The target is the EIIA component of the glucitol/sorbitol PTS from Ligilactobacillus equi.

Target sequence: MREGEEMLTIEIQSVGPKIKPTKDNFLILFKDDAPDSIKEVALIHNYQGDFPADYLKVGTKISFGQSQYTITKVGDLVTANLNEIGHTVFYFQDVPGDEAIMHNGIYLSPAQTPSLVAGDKIIFH

Starting nanobody, numbered sequentially along the chain: QVQLQESGGGLVQAGGSLRLSCAASERTSSIRSMGWFRQAPGREREFLAQISWRYGTTYYAESVKDRTTISRDNAKNTVYLEMNNLNADDTGIYFCAASFILGVVGAEYYHYWGQGTQVTVSS

The predicted pose of the binder on its target:
Amino acid sequence: MREGEEMLTIEIQSVGPKIKPTKDNFLILFKDDAPDSIKEVALIHNYQGDFPADYLKVGTKISFGQSQYTITKVGDLVTANLNEIGHTVFYFQDVPGDEAIMHNGIYLSPAQTPSLVAGDKIIFH
Amino acid sequence: QVQLQESGGGLVQAGGSLRLSCAASERTSSIRSMGWFRQAPGREREFLAQISWRYGTTYYAESVKDRTTISRDNAKNTVYLEMNNLNADDTGIYFCAASFILGVVGAEYYHYWGQGTQVTVSS
């Protein structure tokens, strides 16, 4: 479907110093116009392009730096929030029951929160 | 800058219900979610429910989901919490909170807080 198109690539500008990868099974993504309080807890990016819905479906591969993941579920607000304000939450956990799905969450397998630094890329294949 | 004001607390008999309101002082485009928390003496704040500000979609803590409803009234900039079948363990201060983030529920991710309203459940 998207073969032959450029990959959707997001460069991480900063990694919030309060991110707790050994305790949290999620990473918050937010654009660089975020308030300072968000910058302390989130991965910050400056991607200016669109997030087309066909990049955001079950089975899509996502790389976080050196680690590769597969989307297992996408909350129904993810596309809107990514396009409006550059914000989503990545969950590195098994998909919960339907009523427990976070609406702004991208669920990923395997259930292993990656370790990231500024300059790493998030790539939607 | 955003002020949140809870109302509706008080004394409630066991088996009864609480219905709380939280009025936001202004419409703000940067708030993405509103939530309700509670705190019993000597305990950490406990997440109860979250609602997306723009879309009205909801999320509940597993421990209370069967008896709790969060809702909102767009025209009044107000968020509501209803909880049924109360017991003594539901006694505490109930807080409304607002966040720039949608999709995380820990208290540290909420940026504006009300003063809280006391709910006391008697037998």

All structures and binding effects described here, however plausible, are computed predictions rather than measurements.

## Variant 1: position 101

The first swap is I to N at position 101 in CDR3, where isoleucine lies against target I28, I38 and H87. The predicted interface is far worse than that of the starting design, which remains the reference. The variant cannot be placed on the target with confidence. A polar amide is probably a poor substitute in these largely hydrophobic surroundings.

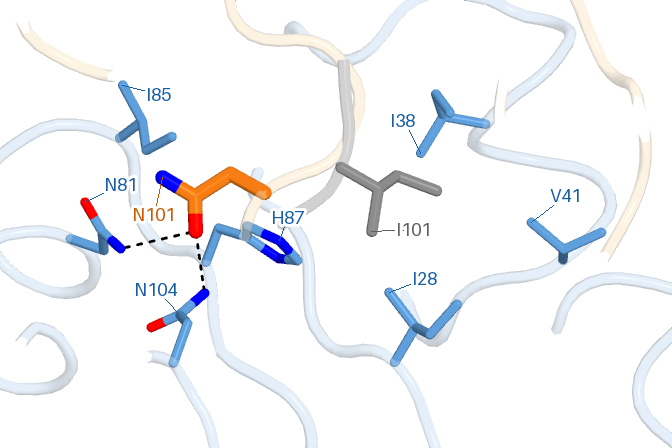
I to N at position 101 near target I28, I38 and H87, with the old side chain gray, the new one orange and target residues blue. Each close-up shows one of several predicted models, with close polar atoms joined by dashes; the description keeps to bonds found in a majority of the models.

## Variant 2: position 32

R to N at position 32 replaces a CDR1 arginine that rests against target I85. The swap yields a tighter predicted binder and becomes the reference. Asparagine gives up the I85 contact and hydrogen-bonds to target N81. A short, neutral amide may suit this helix better than a long, charged side chain lying beside a hydrophobic residue.

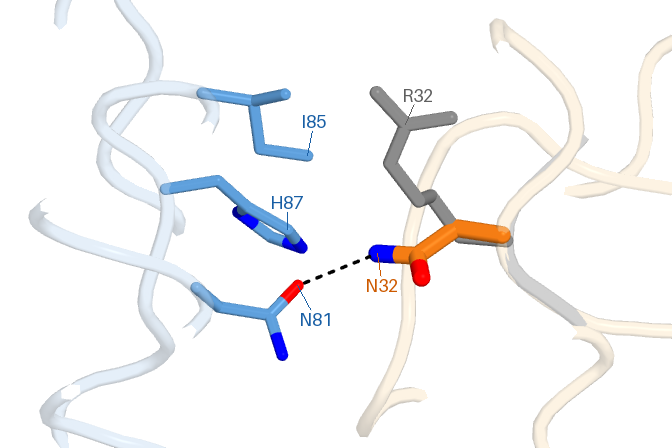
R to N at position 32, with target N81, I85 and H87.

## Variant 3: position 57

In CDR2, T to A at position 57 trims a threonine that touches target L77 and H103. Predicted affinity increases relative to the reference, and the swap is carried forward. Alanine retains only the H103 contact, while neighboring binder T58 gains a backbone hydrogen bond to that same histidine. The smaller side chain probably lets the binder's main chain settle closer to the target loop.

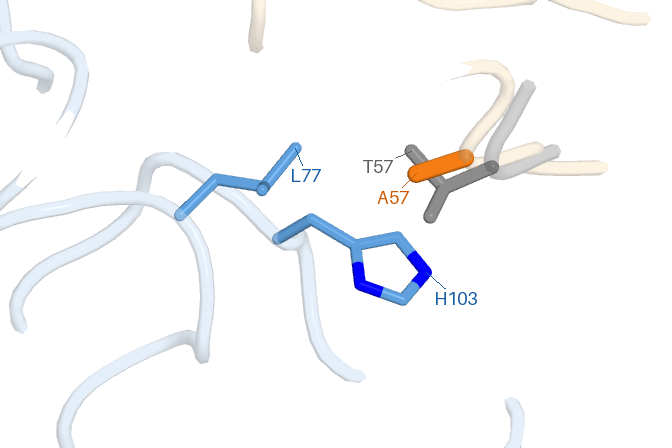
T to A at position 57, with target L77 and H103.

## Variant 4: position 100

F to V at position 100 alters a CDR3 residue in contact with target P35 and I38. With valine introduced, the modelled complex is about as tight as before, and phenylalanine is retained. Valine touches both residues and also target F30. This nonpolar patch appears to accept a smaller hydrophobic group without needing an aromatic ring.

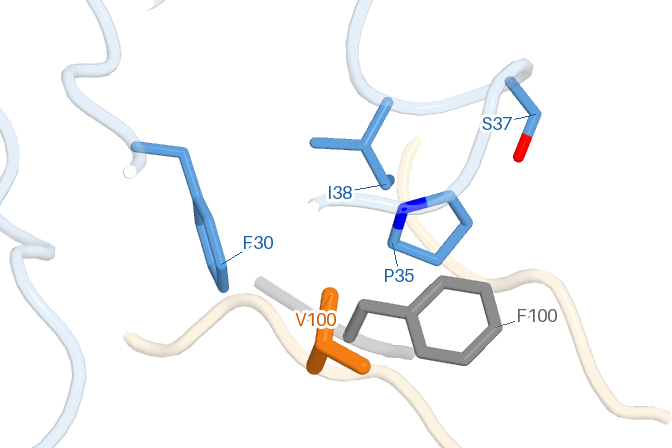
F to V at position 100, with target F30, P35, S37 and I38.

## Variant 5: position 104

V to N at position 104 changes a CDR3 valine that sits on the target strand residues F26, I28 and V89. If this swap is made, the binder is expected to bind far worse, so the reference stands. Asparagine still meets F26 and I28 but loses V89, and binder I101 loses its contact with target I28. Burying an amide here likely sheds its bound water without supplying hydrogen-bond partners in return.

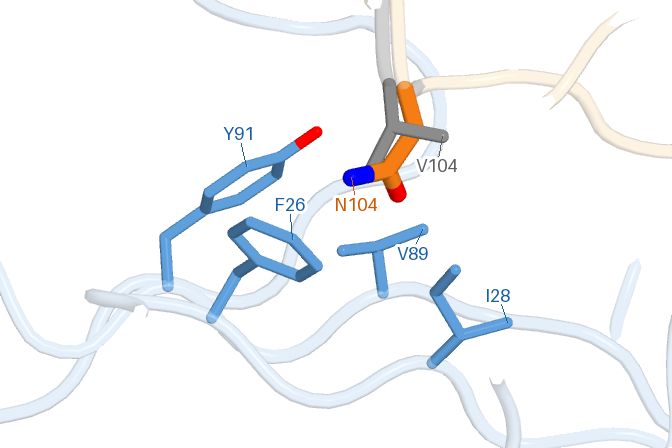
V to N at position 104, with target F26, I28, V89 and Y91.

## Variant 6: position 32

N to H at position 32 replaces the CDR1 asparagine that hydrogen-bonds to target N81. The computed interface is worse than that of the reference, and asparagine stays. Histidine lies against target F30 and I85 instead. Binder Y55 picks up a hydrogen bond to N81, but binder I101 loses touch with target H87. The bulkier ring may disturb the neighboring CDR3 contacts more than its own packing repays.

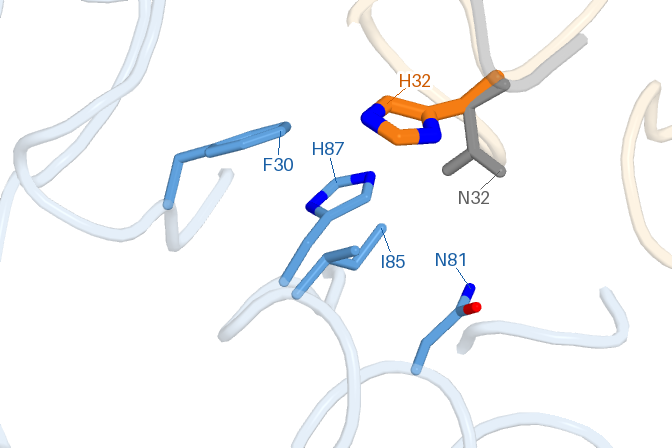
N to H at position 32, with target F30, N81, I85 and H87.

## Variant 7: position 109

Y to L at position 109 removes a CDR3 ring that covers target F26, I28 and V41. The result is a much looser predicted binder, and the swap is dropped. Leucine reaches F26 and V41 but no longer I28. Hydrophobic character alone seems insufficient, perhaps because spanning this surface takes the length and flat face of a ring.

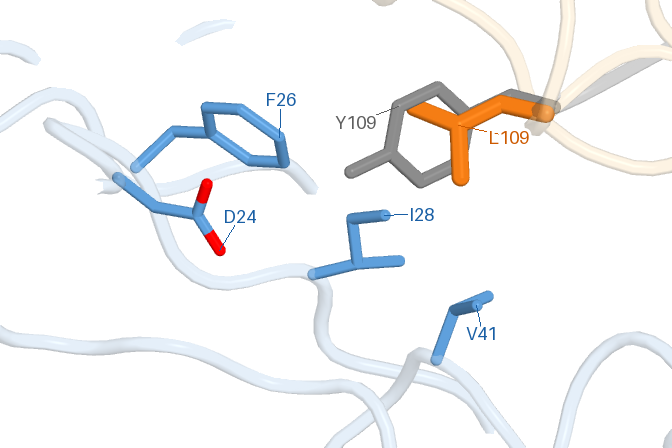
Y to L at position 109, with target D24, F26, I28 and V41.

## Variant 8: position 109

Y to R at position 109 puts a positive charge in place of the same tyrosine, which lies over target F26, I28 and V41. Predicted affinity falls steeply relative to the reference, which is unchanged. No reliable binding arrangement emerges, so the new contacts are unknown. Arginine has length, but its flexibility and charge presumably make it a poor cover for a nonpolar patch.

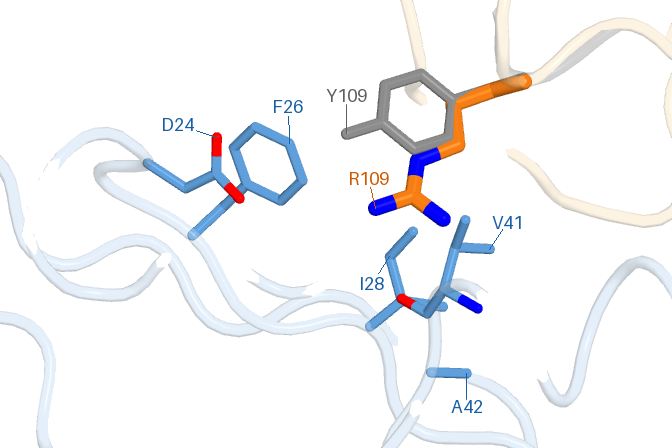
Y to R at position 109, with the variant overlaid on the earlier design's pose beside target D24, F26, I28, V41 and A42.

## Variant 9: position 111

H to Q at position 111 exchanges a CDR3 histidine that hydrogen-bonds to target S37. With glutamine in place, the predicted complex is tighter, and this variant becomes the reference. The S37 bond disappears, and glutamine leans against target I38. The contacts do not clearly explain the gain, although a flexible side chain may fit more easily along this helix.

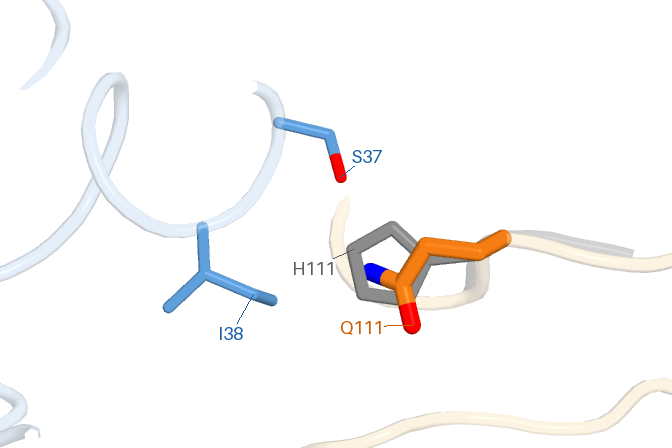
H to Q at position 111, with target S37 and I38.

## Variant 10: position 107

A to P at position 107 affects a CDR3 residue that makes no consistent contact with the target. The binder is expected to bind about equally well with this swap, and alanine is kept. Proline also stays clear of the target. The loop apparently tolerates the added backbone constraint without profiting from it.

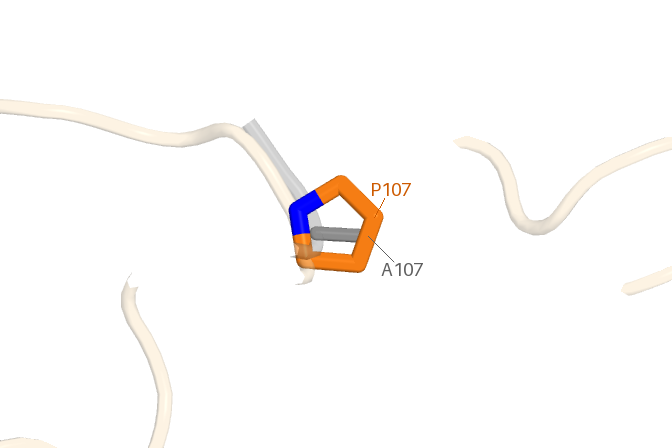
A to P at position 107, with no target residue near enough to be drawn.

## Variant 11: position 100

F to N at position 100 replaces the CDR3 phenylalanine, which in the current reference touches target F30 as well as P35 and I38. The modelled interface is far poorer, and the swap is discarded. Asparagine touches the same residues, so proximity does not account for the loss. Since the similarly sized valine is tolerated, polarity is the likelier cause.

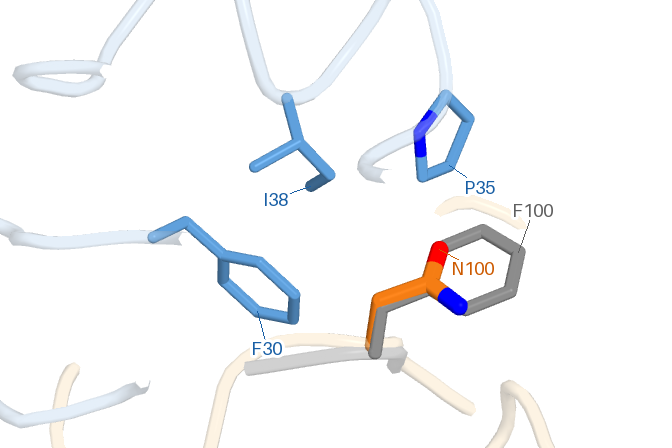
F to N at position 100, with target F30, P35 and I38.

## Variant 12: position 100

F to Y at position 100 adds a hydroxyl to the ring that rests on target F30, P35 and I38. This yields a predicted binder roughly equivalent to the reference, which keeps phenylalanine. Tyrosine preserves those contacts, and binder Y55 gains side-chain packing against target E84. Unlike asparagine, tyrosine still offers a broad nonpolar face, which is probably what the patch requires.

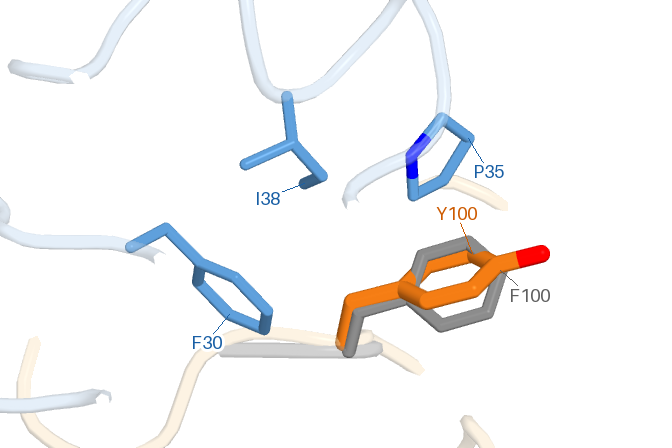
F to Y at position 100, with target F30, P35 and I38.

## Variant 13: position 59

Y to P at position 59 changes a CDR2 tyrosine that lies against target A100 and M102. Computed affinity decreases sharply, and the reference is retained. Proline touches only M102. Besides covering less surface, it lacks a backbone NH and may distort the stretch containing binder T58, so the loss cannot be assigned to the missing ring alone.

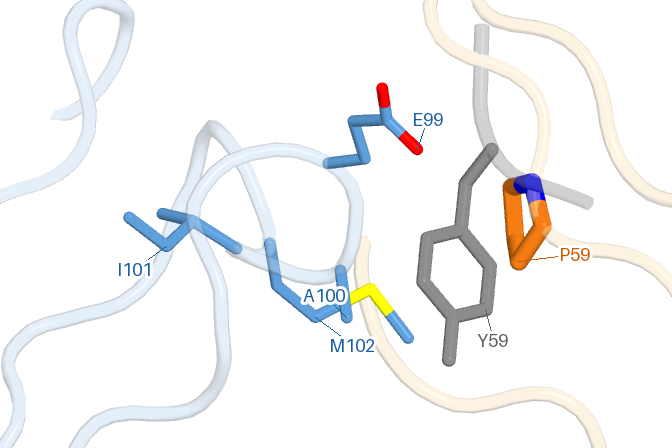
Y to P at position 59, with target E99, A100, I101 and M102.

## Variant 14: position 102

L to M at position 102 alters a CDR3 leucine that touches target N104 and forms backbone hydrogen bonds to target H87 and N104. With methionine introduced, the predicted complex is weaker, so leucine stays. Methionine keeps these interactions and also reaches target L77 and H103. The added contacts leave the decline unexplained, though holding a more flexible side chain in place may carry a cost.

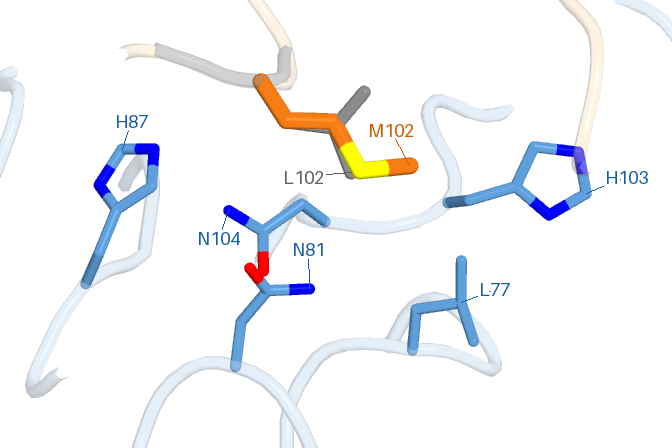
L to M at position 102, with target L77, N81, H87, H103 and N104.

## Variant 15: position 54

R to K at position 54 exchanges the CDR2 arginine that forms a salt bridge with target E84. With this swap, the binder is expected to bind better, and it becomes the reference. Lysine keeps the salt bridge, so the contacts do not reveal why. Its shorter reach and more compact charge may match the glutamate more comfortably.

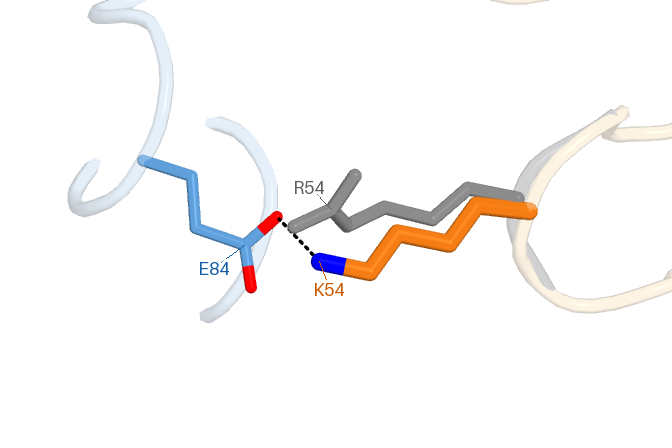
R to K at position 54, with target E84.

## Variant 16: position 54

K to Y at position 54 replaces the CDR2 lysine paired with target E84. The predicted interface is worse than that of the reference, and lysine is kept. Tyrosine makes no lasting contact with the target. Losing the charge pair, which both arginine and lysine supply, is the likely reason.

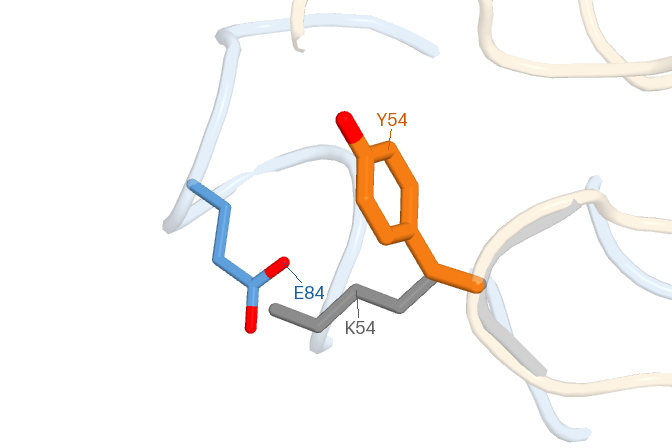
K to Y at position 54, with target E84.

## Final design and target preferences

The best design is variant 15, which carries R to N at position 32, R to K at position 54, T to A at position 57 and H to Q at position 111. Its interface is modelled with confidence, and it is predicted to bind far better than the starting nanobody.

Final sequence: QVQLQESGGGLVQAGGSLRLSCAASERTSSINSMGWFRQAPGREREFLAQISWKYGATYYAESVKDRTTISRDNAKNTVYLEMNNLNADDTGIYFCAASFILGVVGAEYYQYWGQGTQVTVSS

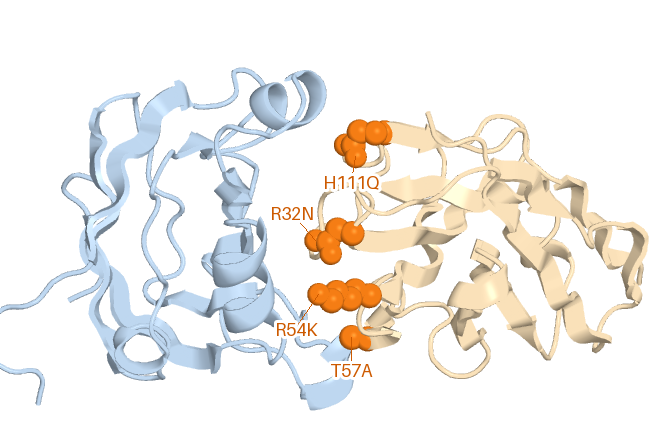
The whole final complex, with the target pale blue, the binder pale orange and side chains that differ from the start shown as orange spheres.

The predictions favor a hydrophobic CDR3 over the target surface formed by F26, I28, F30, P35, I38, V41 and V89. Binder I101, V104 and Y109 are best preserved, while position 100 accepts phenylalanine, tyrosine or valine. Binder L102 and G103 add backbone hydrogen bonds to target H87, N104 and Y91.

Around this core, the predictions favor a short amide at binder position 32 for target N81, a positive charge at 54 for target E84, preferably lysine, a small residue at 57 beside target H103, and glutamine at 111 beside target I38. Binder Y59 is worth keeping against target A100 and M102. Binder Y55 and framework K65 engage target E84 and E99 respectively, but neither is varied here.

The swaps to avoid, by these predictions, are above all asparagine at binder positions 100, 101 or 104, leucine or arginine at 109, and proline at 59. Histidine at 32, tyrosine at 54 and methionine at 102 carry smaller penalties.